# Mutating an antibody against a Peptococcus biotin-requiring enzyme

The target is a biotin-requiring enzyme from Peptococcus, possibly a single domain of it: MTTLQMPQLSDDMTEALLCAWLVDEGAHFSAGEALYEVETDKVVAQIEADHAGTLLRQLAEAGEPVPCGADVAEVRYDDR

The starting antibody Fv, numbered sequentially along each chain: VH: EVQLQQSGPELVKPGASVKMSCKASGYTFKTLRIHWVKQKPGQGLEWIGFILIGNGVIKYNEKFKGKATLTSDKSSSTAYMELSSLTSKDSAVYYCARNKPLSLQLAYWGQGTTLTVSS VL: DVLMTQTPLSLPVSLGDQASISCRSSQSLVDINGHNRLEWYLQKPGQSPKLLIYKASNRASGVPDRFSGSGSGTDFTLKISRVEAEDLGVYYCFQGLYFPFTFGGGTKLEIK

Co-folded model of the target and the binder:
Amino acid sequence: MTTLQMPQLSDDMTEALLCAWLVDEGAHFSAGEALYEVETDKVVAQIEADHAGTLLRQLAEAGEPVPCGADVAEVRYDDR
Amino acid sequence: EVQLQQSGPELVKPGASVKMSCKASGYTFKTLRIHWVKQKPGQGLEWIGFILIGNGVIKYNEKFKGKATLTSDKSSSTAYMELSSLTSKDSAVYYCARNKPLSLQLAYWGQGTTLTVSS
Amino acid sequence: DVLMTQTPLSLPVSLGDQASISCRSSQSLVDINGHNRLEWYLQKPGQSPKLLIYKASNRASGVPDRFSGSGSGTDFTLKISRVEAEDLGVYYCFQGLYFPFTFGGGTKLEIK
């Protein structure tokens, strides 16, 4: 089980808005699949999975600002 | 089939306001991002802003703050744009567009709403 | 604002010619995932814009393989290997990474 954190999308930002979840709790995802969308006052991005796995929990809600480094998801990566 | 249906053409006098609509159909998703784009006759495209139907997140191009107001109705999957204090510079075709659920590209476009501001 | 500069403004061609359109951005369009957030759209006369290319080089569904996109960072190119009548119209590049999102000024592809 691995916990994913909100990345720093640009210099000087301290938080980002979690705009939308793209994968439901309990769903399987592939490597490179977009898990959620975030935005700041400057940029918008989708956050992609490093490896295939299963989304166990969404720790932040869509529409919620989340500080950089704060927990956003619990995942379980597939064995490789 | 995904469709965006925009409201009909508008002919209005300077100083008035107008509210146009963009209805999404053929697909439901928790959050639907609707962009608005301006095109003056014979000219290029200019991004106005977007609204997320579902959670109400709005982002404006600073150039259009005070001119455009974006709203939505979740139950009908409809986005609205109101343009205020109209002048001849606001005469244009206005498009709505949306992304695919798993991308940020403008994959689906409405047919456009023509606004003519004339005395 | 990110300035998107397209060249040429007008590109007269004969049917069957190869066409090449350039787009340059005032800053890098590489996002946090390493993708180039550059898109190409075609607006045929009397129609709404239509997505052709996303992430600089990926063709959208239904787009013929005679269309190809390339480039990275700030310098991008759209090529049409053999122009057909249905390809005529105005081509726009677009960045959807930095607010405000911006289009290039357009390139009109037209018959000589």

All structures and binding outcomes here are predictions from modeled complexes, not measurements.

## 1. Heavy-chain K59H and L104S, light-chain K55Y

Applied to the starting antibody, these mutations were predicted to be detrimental to binding. Heavy-chain Leu104 in CDR-H3 had packed against target Val44, Ala45 and Gln46, whereas the small, polar serine made no lasting contact. Heavy-chain His59 settled against target Asp41, and light-chain Tyr55 only grazed target Glu48, as the lysine had. The lost packing was a plausible cause, though it was not tested separately.

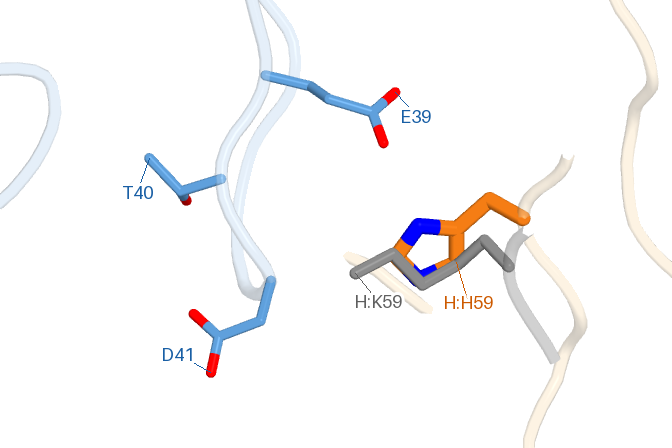
Heavy-chain K59H near target Glu39, Thr40 and Asp41, with the old side chain gray, the new one orange and target residues blue. Here and below, any dashes link polar atoms that lie close in one sampled model; the discussion ignores those that don't recur across predictions.

## 2. Light-chain F99Y

F99Y probably made a worse binder. Phe99 in CDR-L3 had rested on target Glu39, Lys42, Val43 and Val44, with a backbone hydrogen bond to Lys42. Tyrosine kept that bond and added one to Glu39, but stopped packing on Val43. Burying a hydroxyl costs it its water partners, which the new bond may not have repaid.

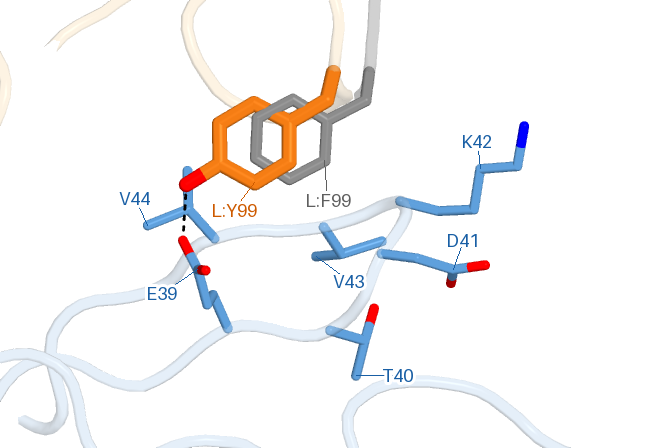
Light-chain F99Y beside the target stretch from Glu39 to Val44.

## 3. Light-chain L97H

As far as predicted binding went, L97H was beneficial. Leu97 in CDR-L3 had engaged target Val44 backbone to backbone. Histidine preserved this, added another hydrogen bond to the Val44 backbone and packed on target Val43. Its flat, polar ring seemed to suit an exposed strand edge. Heavy-chain Lys59 also gained a bond to the backbone of target Thr40, and this design became the running best.

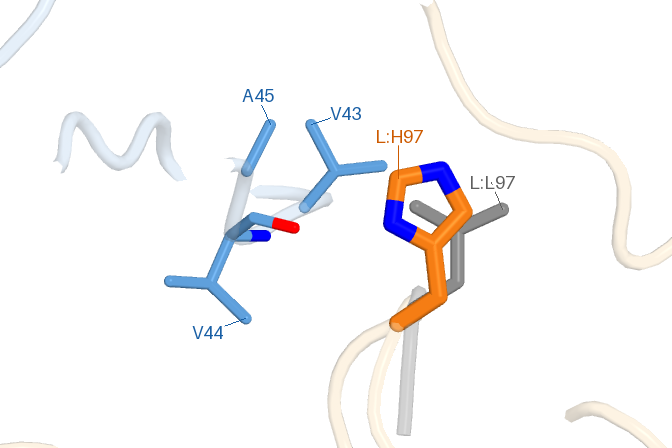
Light-chain L97H with target Val43, Val44 and Ala45.

## 4. Heavy-chain L104E, light-chain G96A and Y98Q

These mutations severely compromised predicted affinity. Glutamate at heavy-chain 104 lost the leucine's hold on target Val44 through Gln46, and a negative charge is a poor match for this acidic target. In CDR-L3, Ala96 hardly reached target Val44, much like the glycine, while Gln98 kept the tyrosine's contact with target Val43 and added Lys42. Contacts shifted elsewhere too, so no single mutation could be blamed.

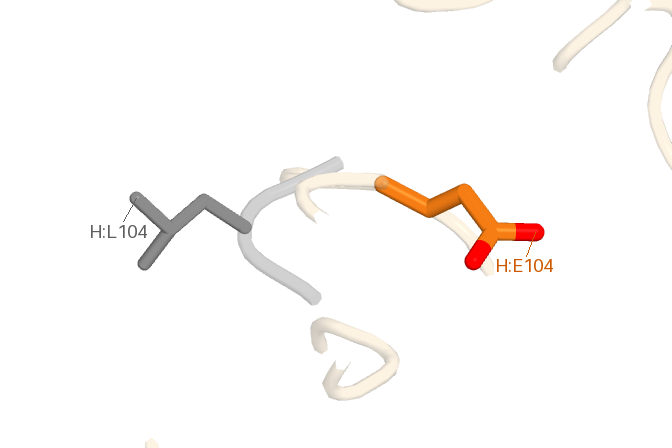
Heavy-chain L104E, with the old binder overlaid on the new pose and no target residue near enough to draw.

## 5. Heavy-chain F50G, V57I and L102F

The model estimated that this combination boosted binding. In CDR-H2, Ile57 extended the valine's contact with target Leu17 to include Cys19, and Gly50 removed a ring that had only brushed target Glu39. Phe102 in CDR-H3 lay against target Leu22, as the leucine had.

Heavy-chain Arg33 and Lys59 both gained salt bridges to target Glu39, perhaps because losing the ring made room. The individual contributions were unresolved, and all three mutations joined the running best.

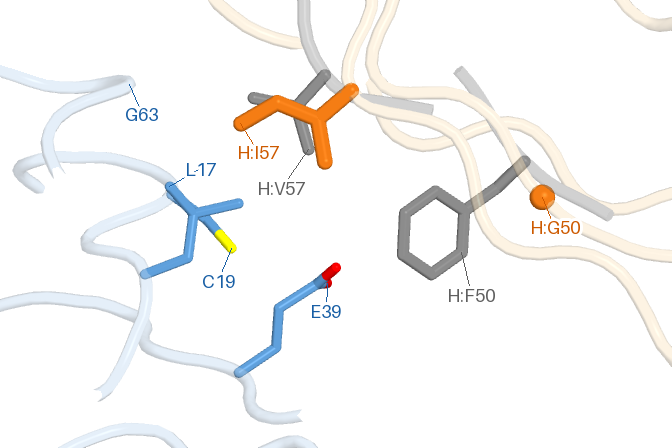
Heavy-chain V57I and F50G with target Leu17, Cys19, Glu39 and Gly63.

## 6. Heavy-chain N55I

On this background, N55I was predicted to benefit binding. Asn55 in CDR-H2 had hydrogen-bonded to the backbone of target Cys19, whereas isoleucine packed on target Ala62. Covering a small nonpolar patch was apparently worth more than that bond. Ile55 was carried forward.

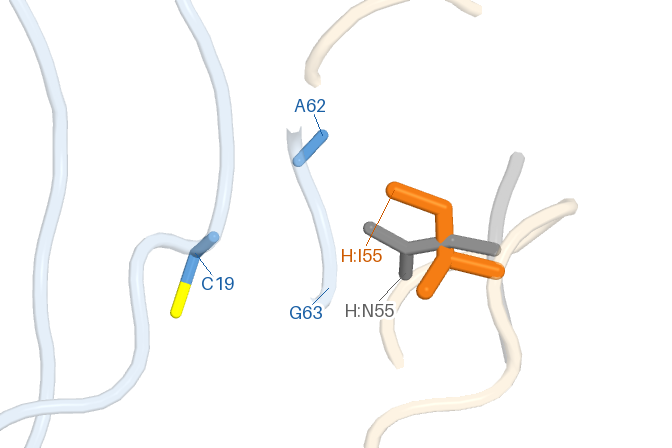
Heavy-chain N55I with target Cys19, Ala62 and Gly63.

## 7. Heavy-chain R33K and I55L, light-chain N33L

Together, these probably gave a weaker binder. Heavy-chain Lys33 preserved the arginine's salt bridges to target Glu37 and Glu39, and Leu55 still touched target Ala62. The clearest local loss was in CDR-L1, where Asn33 had hydrogen-bonded to the backbone of target Gln46 and Glu48. A leucine side chain cannot make those bonds. Several heavy-chain contacts also rearranged, leaving the cause uncertain.

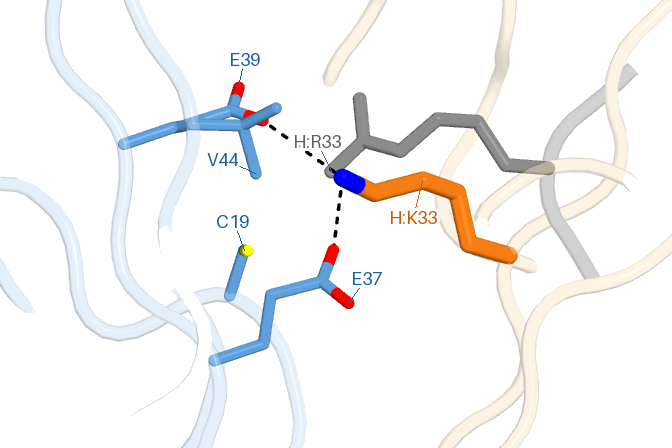
Heavy-chain R33K with target Cys19, Glu37, Glu39 and Val44.

## 8. Heavy-chain T31V

For predicted binding, T31V was about neutral. Threonine and valine have similar shapes, and both packed on target Ala20 from CDR-H1, suggesting that the hydroxyl mattered little. The running best kept Thr31.

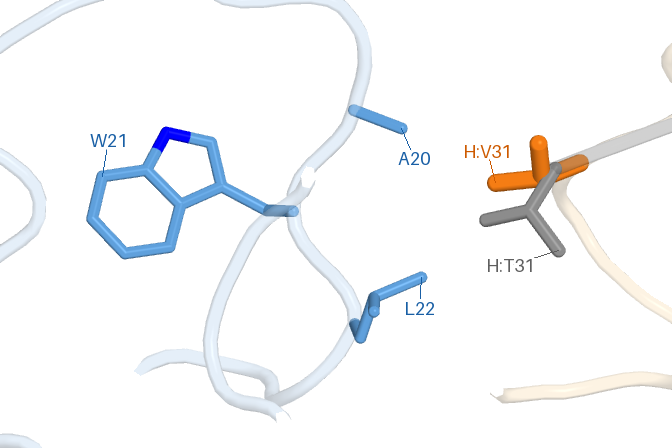
Heavy-chain T31V with target Ala20, Trp21 and Leu22.

## 9. Light-chain F99H

F99H reduced the modeled affinity. Histidine retained the contacts with target Lys42 through Val44 and reached Asp41, but traded packing on Glu39 for a hydrogen bond. Heavy-chain Lys59 moved its salt bridge from target Glu39 to Asp41 and lost its bond to Thr40. As with tyrosine, a more polar ring seemed to fit less well.

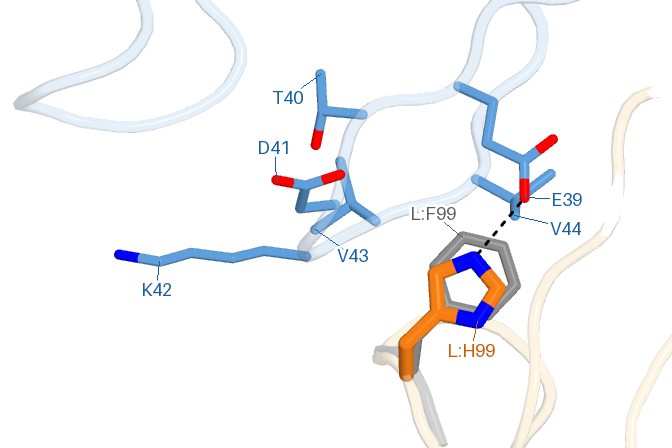
Light-chain F99H alongside target Glu39 through Val44.

## 10. Heavy-chain L52I

The model estimated that L52I left binding essentially unchanged. Both isomers packed on target Cys19 from CDR-H2, so the position of the branch appeared unimportant. Leu52 stayed.

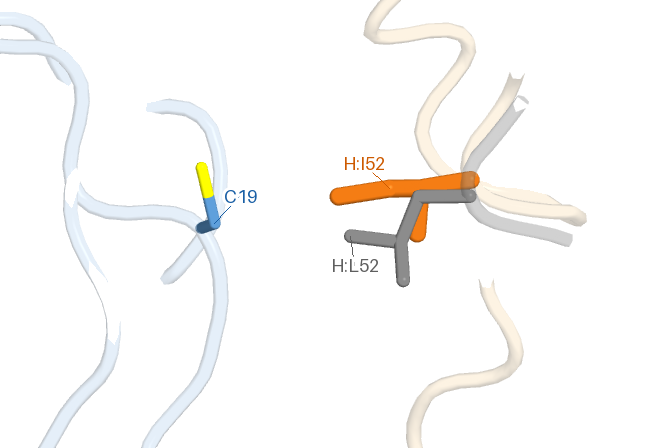
Heavy-chain L52I with target Cys19.

## 11. Heavy-chain K30H, R33Y and S103D

Applied to the running best, this set was predicted to harm binding. In CDR-H1, His30 lost the lysine's salt bridge to target Asp24, and Tyr33 replaced the arginine's bridges to target Glu37 and Glu39 with a hydrogen bond to Glu39. In CDR-H3, Asp103 lost the backbone bond that serine had made to target Gln46. Light-chain Lys55 also let go of target Glu48. Every mutation made the antibody less positive against an acidic surface, a likely shared explanation.

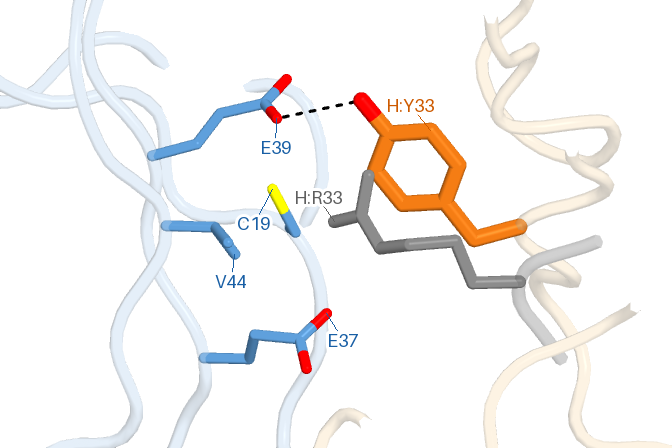
Heavy-chain R33Y with target Cys19, Glu37, Glu39 and Val44.

## 12. Light-chain N33K

N33K was probably a step down in binding. Lysine only skimmed target Glu48 and Asp50, forming no salt bridge, and gave up the asparagine's bonds to the backbone of target Gln46 and Glu48. Along with the earlier leucine, this suggested that a short amide in the right place mattered more than charge or hydrophobic bulk.

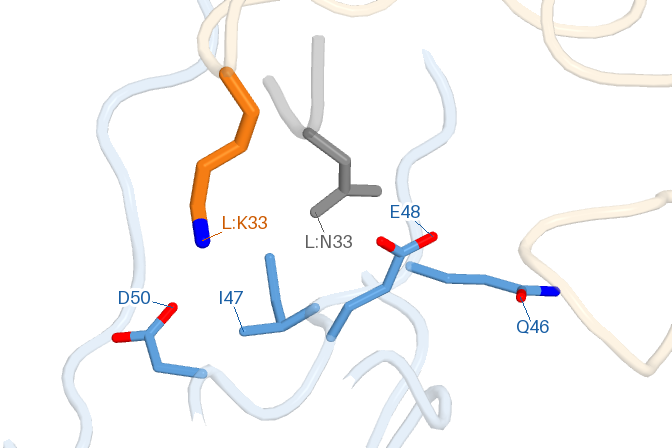
Light-chain N33K with target Gln46, Ile47, Glu48 and Asp50.

## 13. Heavy-chain I55L, light-chain H35G and G96T

As far as the binding prediction went, these mutations were strongly detrimental. Gly35 in CDR-L1 removed the histidine's hydrogen bond to target Glu48. Heavy-chain Leu55 stayed on target Ala62, and light-chain Thr96 remained at the fringe of target Val44. Both designs that replaced Gly96 fell sharply, so CDR-L3 may need glycine's compactness or flexibility, although neither isolated it.

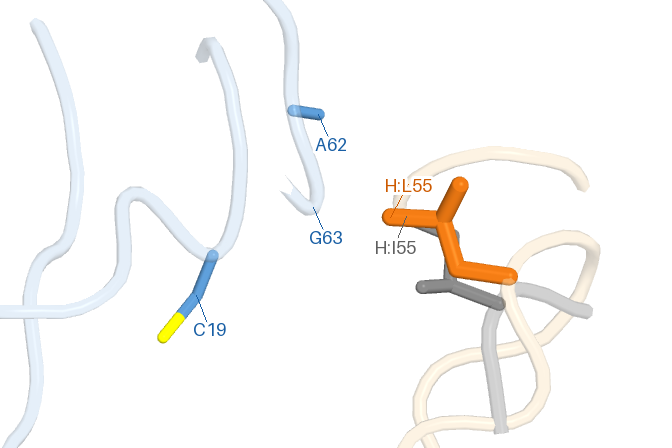
Heavy-chain I55L with target Cys19, Ala62 and Gly63.

## 14. Light-chain F99L

The F99L mutation weakened predicted affinity. Leucine kept the backbone bond to target Lys42 and packed on Lys42 and Val44, but no longer covered Glu39 or Val43. Hydrophobicity alone seemed insufficient, since none of the replacements reproduced phenylalanine's full footprint.

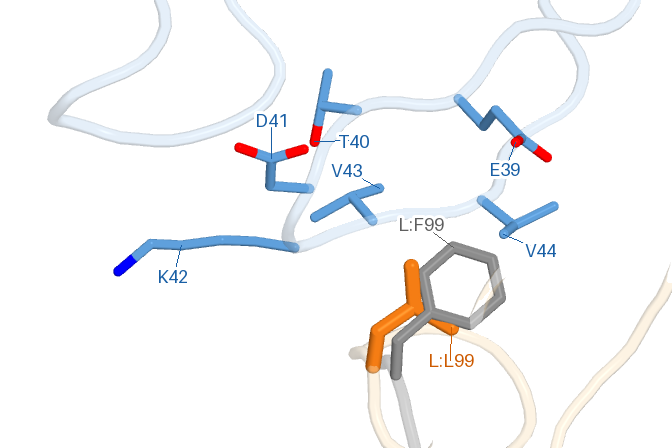
Light-chain F99L next to target Glu39 through Val44.

## 15. Heavy-chain F102L

The model estimated that F102L made little difference to binding. The restored leucine packed on target Leu22 as phenylalanine had, although heavy-chain Ser103 lost its bond to target Gln46. This hinted that the gain in trial 5 came mainly from F50G, V57I or both. Phe102 was retained.

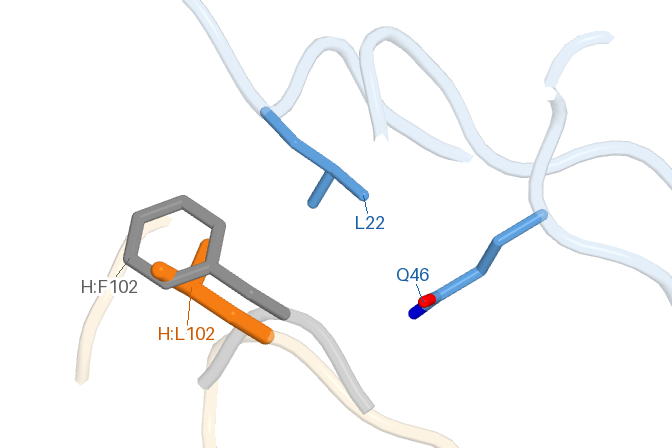
Heavy-chain F102L with target Leu22 and Gln46.

## What the predictions favor

The overall best design came from trial 6 and carried heavy-chain F50G, N55I, V57I and L102F with light-chain L97H. It had a confidently modeled interface and was predicted to bind far better than the start.

Its sequence: VH: EVQLQQSGPELVKPGASVKMSCKASGYTFKTLRIHWVKQKPGQGLEWIGGILIGIGIIKYNEKFKGKATLTSDKSSSTAYMELSSLTSKDSAVYYCARNKPFSLQLAYWGQGTTLTVSS VL: DVLMTQTPLSLPVSLGDQASISCRSSQSLVDINGHNRLEWYLQKPGQSPKLLIYKASNRASGVPDRFSGSGSGTDFTLKISRVEAEDLGVYYCFQGHYFPFTFGGGTKLEIK

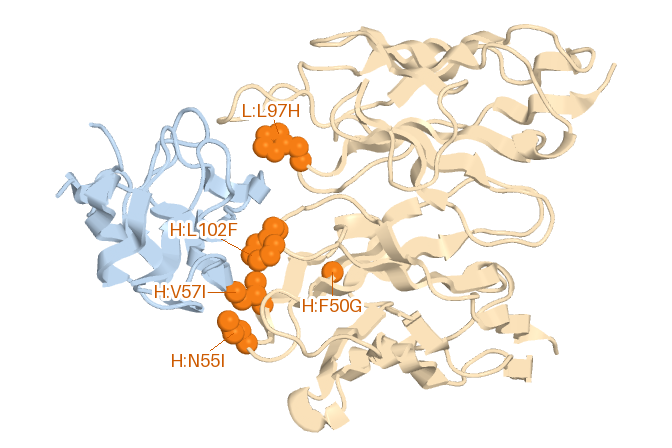
The final complex, with the target pale blue, the antibody pale orange and side chains that differ from the start as orange spheres.

On the light chain, the predictions favor close pairing with target Lys42 through Glu48: His97 bonding to the Val44 backbone, the broad nonpolar ring of Phe99 over Glu39 and Lys42 through Val44, and the Asn33 amide against the Gln46 and Glu48 backbone.

On the heavy chain, they favor positive charge at 30, 33 and 59, facing target Asp24, Glu37 and Glu39, possibly helped by a small residue at 50. Nonpolar side chains suit the rest, with Ile55 on target Ala62, Ile57 on Leu17 and Cys19, and Leu104 on Val44 through Gln46. Conservative swaps appear tolerated at heavy-chain 31, 52 and 102.

The clearest things to avoid are polar rings or leucine at light-chain 99 and lysine at light-chain 33. On the weaker evidence of combined mutations, the predictions also discourage polar residues at heavy-chain 104, removing salt-bridging charges, and replacing light-chain His35 or Gly96.